# Substitutions in a minibinder against a Dokdonia carboxypeptidase family protein

Our target is a carboxypeptidase family protein from an unclassified Dokdonia.

Target sequence: MKYLLYTIFFSLFISCSSDDGGEVADDVVCTTSVEPSFRITVRDAVDNSLLEGVTVTALENSFSAILALESPGVYIGPNERTGTYILSIEKVGYQTVTITEPQIVTLTENRCHVATIESTYQLEVN

Starting binder sequence: NHNFNFSGLAKLFKSKKARRRFNRKLSILLRALNREAEDLRFRIQQLQTMLKIFGPDEEVERMIEETKEDLETVQMLIEMTQAMMEAVA

A model of the two together, with the target as the first chain:
């Protein structure tokens, strides 16, 4: 796997010296920011307070990622990963919420980054 | 964390359009590298789970270390790619 990435990287260097005479329709310069596929806010269903200590997991086939805490009650990730995901939201003392409706992460219109899916979910106490 | 310096890279391009084409190729590479990094993080987690379930295993521990080294390499390539993108922006 890593040797394939090295080969792709070198191919880009070779291409940079080859052809710059054609018109490129695209005037957009992509930023170097790393955008999360998800930004998920988790709240208590009764009092709507932000919940800490939540495990939010994004799943695609055999792949899974536990989202990182961005701020109290807000969980982000995975980084720049397109795909079709199911979300699992778990907290001790609360009923688990599983979002089985496919969450489709695509690119922005200019294709520079993933279009972050921002959602809020409520959890109910057991 | 690496401090790559690609000042002067923009001078290799004959036009602004060529620089922007290269920036977009780098952005595609950057996304591929981020995806690979996420896959490697997941692989490390799977291997660590194997140790927790089945107990110590010298071969699994070696696989974890190798995967961590691969992740470090990918993270370096991410930083390098970001520096190049900034240089040709």
């Amino acid at each position: 796997m890593k040797y394939l990435l090295y080969t792709i990287f070198f191919s880009l260097f070779i291409s940079c010296s080859s052809d710059d005479g054609g018109e490129v329709a695209d005037d957009v310069v992509c930023t170097t920011s790393v955008e999360p596929s998800f930004r998920i806010t988790v709240r208590d269903a009764v009092d709507n307070s932000l919940l800490e200590g939540v495990t939010v997991t994004a799943l695609e086939n055999s792949f899974s990622a536990i989202l990182a805490l961005e701020s109290p009650g807000v969980y982000i990730g995975p980084n720049e990963r397109t795909g079709t995901y199911i979300l699992s939201i778990e907290k001790v003392g609360y009923q688990t919420v599983t979002i089985t409706e496919p969450q489709i992460v695509t690119l922005t219109e200019n294709r520079c980054h993933v279009a972050t899916i921002e959602s809020t979910y409520q959890l109910e106490v057991n | 964390n690496h401090n790559f310096n690609f000042s002067g890279l923009a001078k290799l391009f004959k036009s602004k359009k060529a620089r922007r084409r290269f920036n977009r190729k780098l952005s595609i590479l950057l996304r591929a590298l981020n995806r690979e990094a996420e896959d490697l993080r997941f692989r490390i987690q799977q291997l660590q789970t194997m140790l927790k379930i089945f107990g110590p295993d010298e071969e699994v521990e070696r696989m974890i270390e190798e995967t961590k080294e691969d992740l470090e390499t990918v993270q370096m390539l991410i930083e390098m790619t970001q520096a190049m993108m900034e240089a040709v922006a």

Every structure and outcome here comes from a prediction, and none from a measurement.

## Round 1: E38D

We begin in the binder's first helix with E38D, which is predicted to be harmless. Glu38 rests against the target's Phe63 and Pro78 and hydrogen-bonds to the backbone of its Asn79. The shorter aspartate lets go of Pro78 but keeps the other contacts, so the proline contact seems dispensable. With nothing gained overall, the starting design remains our baseline.

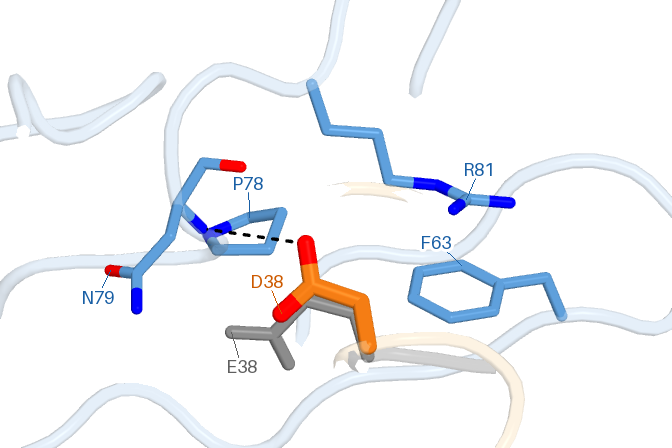
E38D near target Phe63, Pro78 and Asn79, with the old side chain gray, the new one orange and target residues blue. The close-ups each come from a single predicted structure, whose polar contacts are dashed; the text follows the consensus of the predictions, so the two can differ.

## Round 2: K25A

K25A, in the same helix, is predicted to diminish binding. Lys25 lies against the target's Leu12, whereas alanine makes no lasting contact. Remember that much of a lysine is hydrocarbon, and losing that greasy stem may explain the cost. We keep lysine.

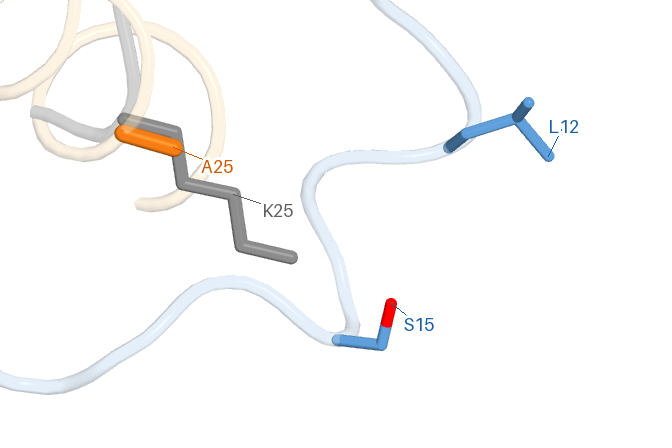
K25A beside target Leu12 and Ser15.

## Round 3: S27D

Next comes S27D, and it is predicted to be very harmful. Ser27, on the first helix, sits against the target's Cys30. With aspartate, the binder cannot be placed reliably, so we have no new contacts to inspect. Perhaps this spot cannot accommodate a negative charge, which is costly to strip of water. The baseline stands.

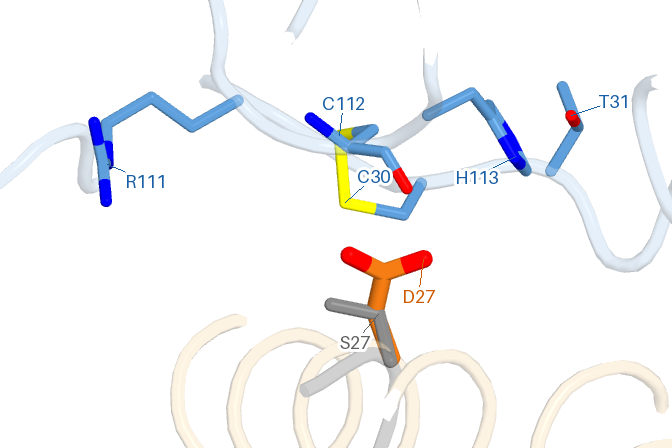
S27D among target Cys30, Arg111, Cys112 and His113.

## Round 4: R21N

The substitution R21N is predicted to be harmless. At this first-helix position, arginine and asparagine both merely graze the target's Asp20. The binder's neighboring Arg20 loses its hydrogen bond to the backbone of target Asp27, at no apparent cost. We stay with arginine.

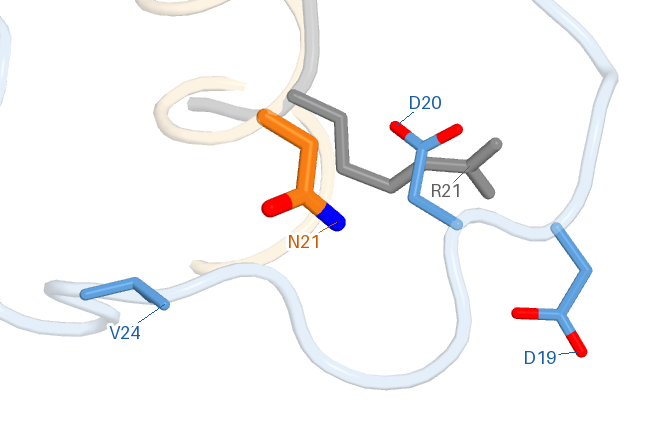
R21N near target Asp19, Asp20 and Val24.

## Round 5: K17E and M80I

Now we pair K17E in the first helix with M80I in the second, and together they are predicted to diminish binding. Position 17 has no stable target contact before or after, and isoleucine meets the target's Phe9 just as methionine does. The contacts don't explain the drop, and we cannot assign it to either substitution. Neither goes forward.

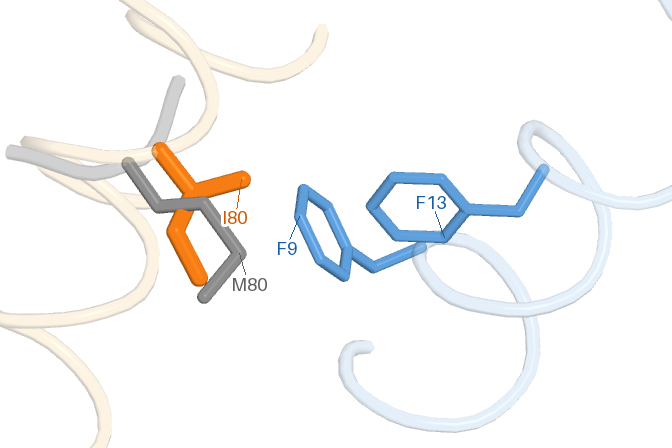
M80I beside target Phe9 and Phe13.

## Round 6: F42W

F42W enlarges an aromatic ring far along the first helix and is predicted to leave binding about unchanged. Both rings lie across the target's Ser62, Phe63 and Ser64. That surface apparently has room for tryptophan but offers it nothing extra, so phenylalanine stays.

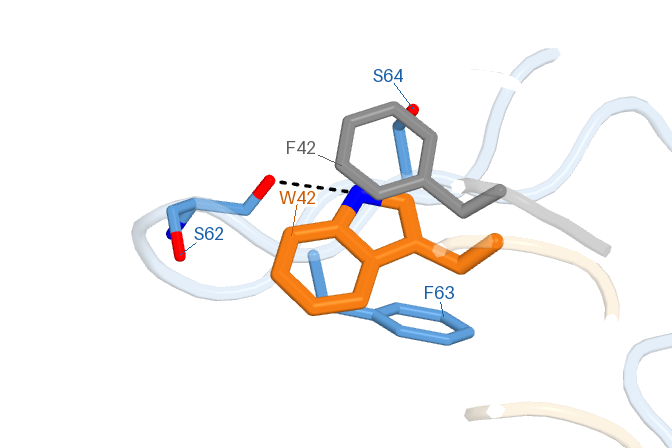
F42W against target Ser62, Phe63 and Ser64.

## Round 7: E38T

We return to position 38 with E38T, which is predicted to be harmful. Threonine still touches the target's Phe63 but loses both Pro78 and the hydrogen bond to the Asn79 backbone, and new contacts elsewhere fail to compensate. Recall that aspartate also gives up Pro78, yet keeps the bond and is tolerated. That comparison points to the hydrogen bond, although threonine's branched shape also suits helices poorly. We discard the substitution.

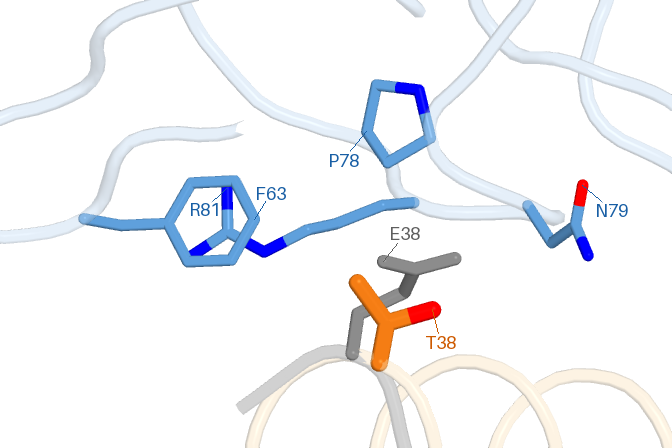
E38T near target Phe63, Pro78 and Asn79.

## Round 8: N34A

N34A, a helical turn earlier, is predicted to boost binding. Alanine touches the target's Glu80 as asparagine does, so the differences lie elsewhere. Binder Ser27 gains a hydrogen bond to the backbone of target Cys112, and binder Arg31 reaches target His113, while the binder's Arg20 and Glu86 lose hydrogen bonds. Plausibly, a small, helix-friendly residue lets this stretch settle better. Ala34 enters the baseline.

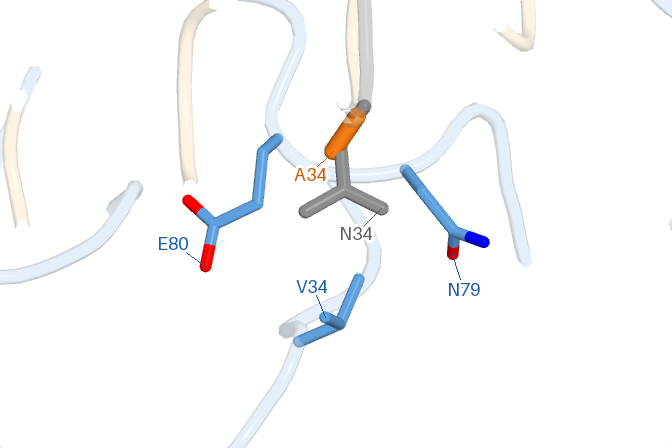
N34A beside target Val34, Asn79 and Glu80.

## Round 9: F13E and N23I

Here F13E, in a binder loop, comes with N23I in the first helix. The combination is predicted to be harmful. Glutamate loses the contact that phenylalanine makes with the target's Cys16. Isoleucine, having no polar group on its side chain, gives up asparagine's hydrogen bond to the backbone of target Cys30 and only brushes that region. Either loss could be responsible, and we keep both original residues.

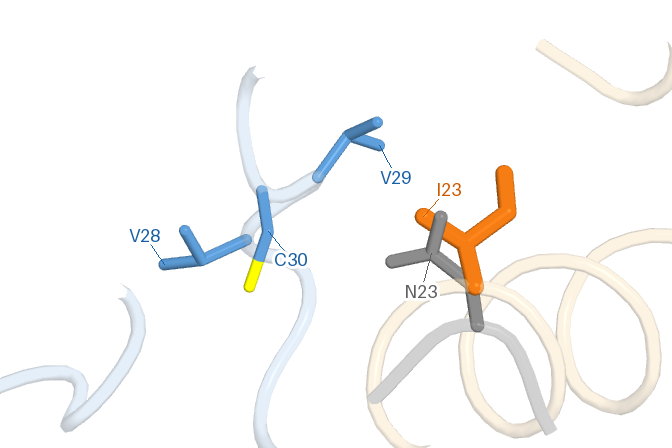
N23I near target Val28, Val29 and Cys30.

## Round 10: S27N

Back at position 27, S27N is predicted to be helpful. Asparagine preserves serine's contact with the target's Cys30 and its hydrogen bond to the Cys112 backbone, and it now nestles against Cys112 as well. This fuller fit seems to outweigh contacts lost by the binder's Arg31 and Arg35. Asparagine is about as large as aspartate, which suggests that charge is the trouble in round 3, though the baselines differ. We carry Asn27 forward.

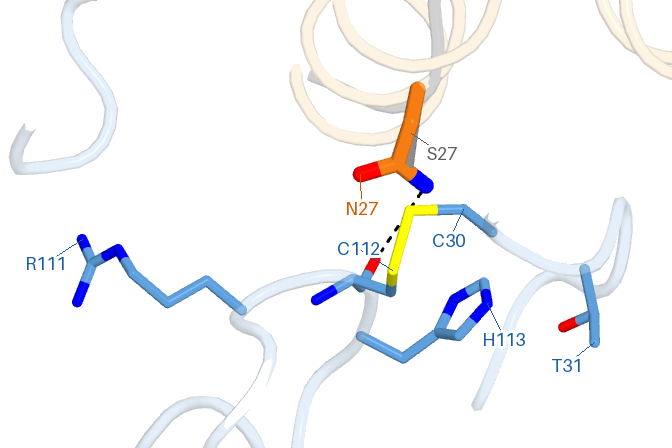
S27N among target Cys30, Thr31 and Cys112.

## Round 11: R24H and E38N

R24H and E38N, both on the first helix, are together predicted to boost binding. Histidine keeps arginine's contact with the target's Val24, but its hydrogen bond goes to the backbone of target Val28 instead of Asn110. Asn38 holds on to the target's Pro78 and the Asn79 backbone bond, and it touches Phe63, which glutamate no longer does in this baseline. The binder's Asn23 also settles onto target Val29 and Cys30. We cannot divide the credit, and both substitutions join the baseline.

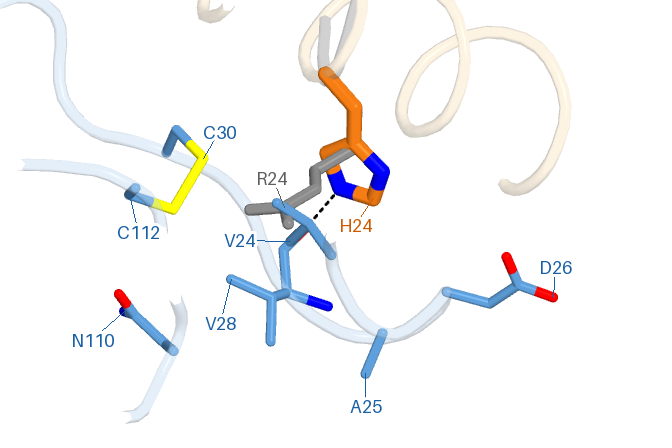
R24H near target Val24, Asp26, Val28 and Asn110.

## Round 12: L29Y

L29Y is predicted to be harmless. Leucine, on the first helix, touches the target's Leu12, while tyrosine instead meets its Phe9 and Phe10 and hydrogen-bonds to the backbone of its Tyr6. Other binder residues also pick up contacts in that region. Notice that extra contacts need not improve a prediction. Leucine remains.

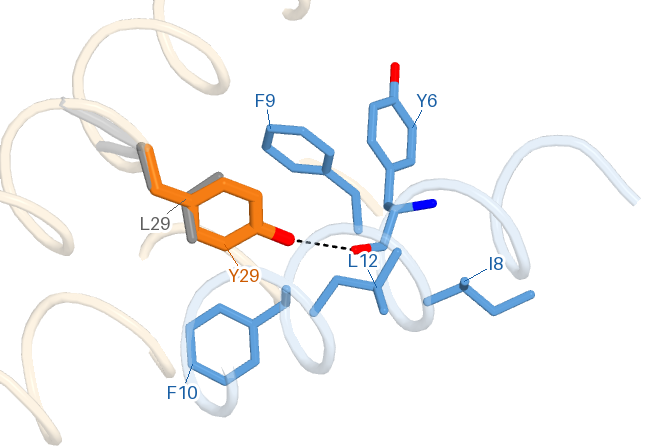
L29Y among target Tyr6, Phe9, Phe10 and Leu12.

## Round 13: M80L

On the second helix, M80L is predicted to make little difference. Methionine leans on the target's Phe9, and leucine finds no consistent partner, so that contact probably contributes little. The baseline keeps Met80.

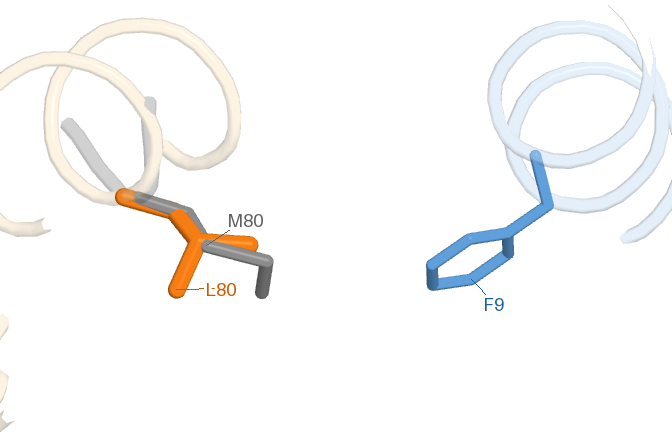
M80L beside target Phe9.

## Round 14: K17N

Our next substitution, K17N, is predicted to be harmless. In the current baseline, Lys17 forms a salt bridge with the target's Asp26, and asparagine abandons it. Salt bridges often add little when water can satisfy both charges, which may be the case here. We leave lysine in place.

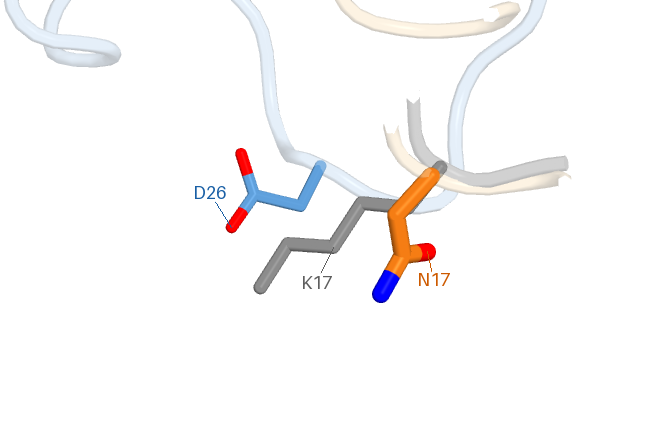
K17N near target Asp26.

## Round 15: I28L

With I28L, predicted binding stays about level. Neither side chain holds a contact with the target from this first-helix position, which fits a quiet exchange of similar hydrophobic residues. The baseline is unchanged.

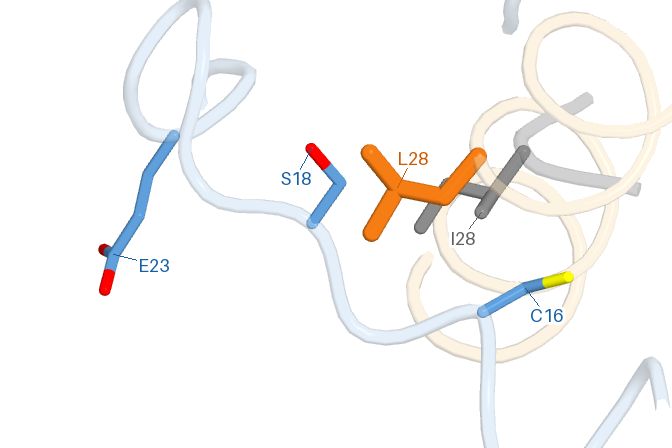
I28L with target Cys16, Ser18 and Glu23.

## Round 16: D39E

D39E lengthens an acidic side chain on the first helix and is predicted to be harmless. Aspartate only skims the target's Phe63, while glutamate reaches far enough to rest on it. That added contact seems to be worth little, and we retain Asp39.

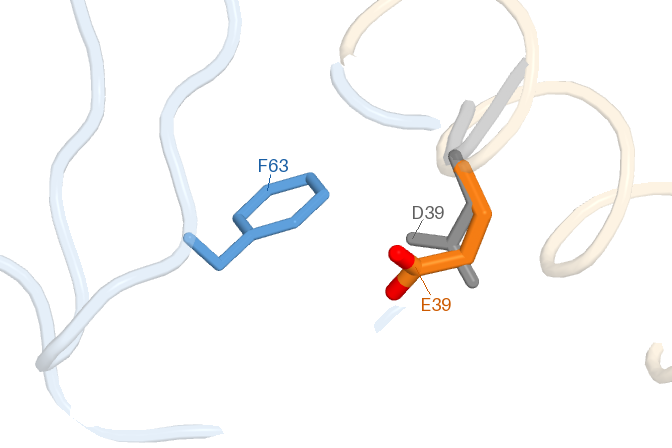
D39E beside target Phe63.

## Round 17: M85I

M85I, on the second helix, is predicted to diminish binding sharply. Methionine spans the target's Cys30 and Thr32, but the shorter, branched isoleucine reaches only Thr32. The first helix changes too: binder Asn23 stops packing against target Val29 and Cys30, and binder Lys17 loses its salt bridge. Methionine's flexible reach may therefore help seat this target loop against both helices. We keep Met85.

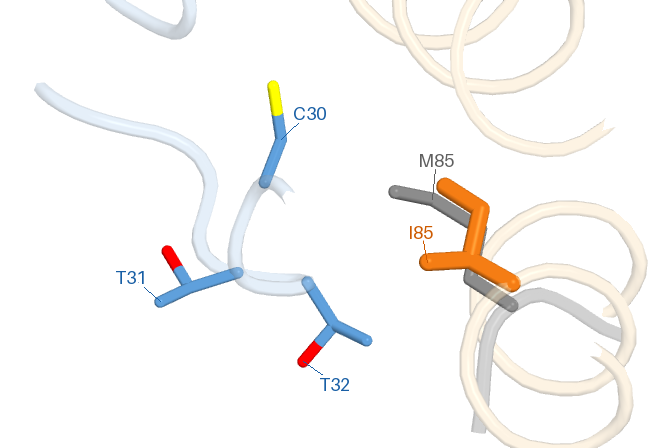
M85I near target Cys30, Thr31 and Thr32.

## The design with R24H, S27N, N34A and E38N

Our best design is the baseline from round 11. Its predicted binding is far better than that of the starting design, and its interface is modelled with confidence.

Final binder sequence: NHNFNFSGLAKLFKSKKARRRFNHKLNILLRALAREANDLRFRIQQLQTMLKIFGPDEEVERMIEETKEDLETVQMLIEMTQAMMEAVA

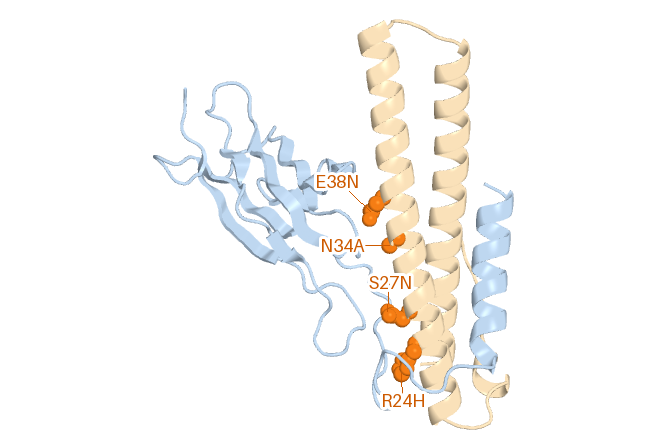
The whole final complex, with the target pale blue, the binder pale orange and side chains that differ from the start as orange spheres.

## What this target wants from a binder

The predictions favor a binder that holds the target's loops around Cys30 and Cys112 with neutral polar side chains bonded to the backbone. The binder's Asn23, His24 and Asn27 do this, at target Cys30, Val28 and Cys112 respectively, while a long, flexible Met85 supports the site from the second helix.

Farther along the binder, they favor a small residue at 34, facing target Glu80, and a side chain at 38 that can bond to the backbone of target Asn79. Bear in mind that His24 and Asn38 are supported only as a pair. Either phenylalanine or tyrosine serves at 42, and binder positions 21, 28, 29 and 39 tolerate the substitutions tried.

Above all, the predictions argue against aspartate at binder position 27 and isoleucine at 85. They also disfavor threonine at 38, alanine at 25, and the pairs K17E with M80I and F13E with N23I.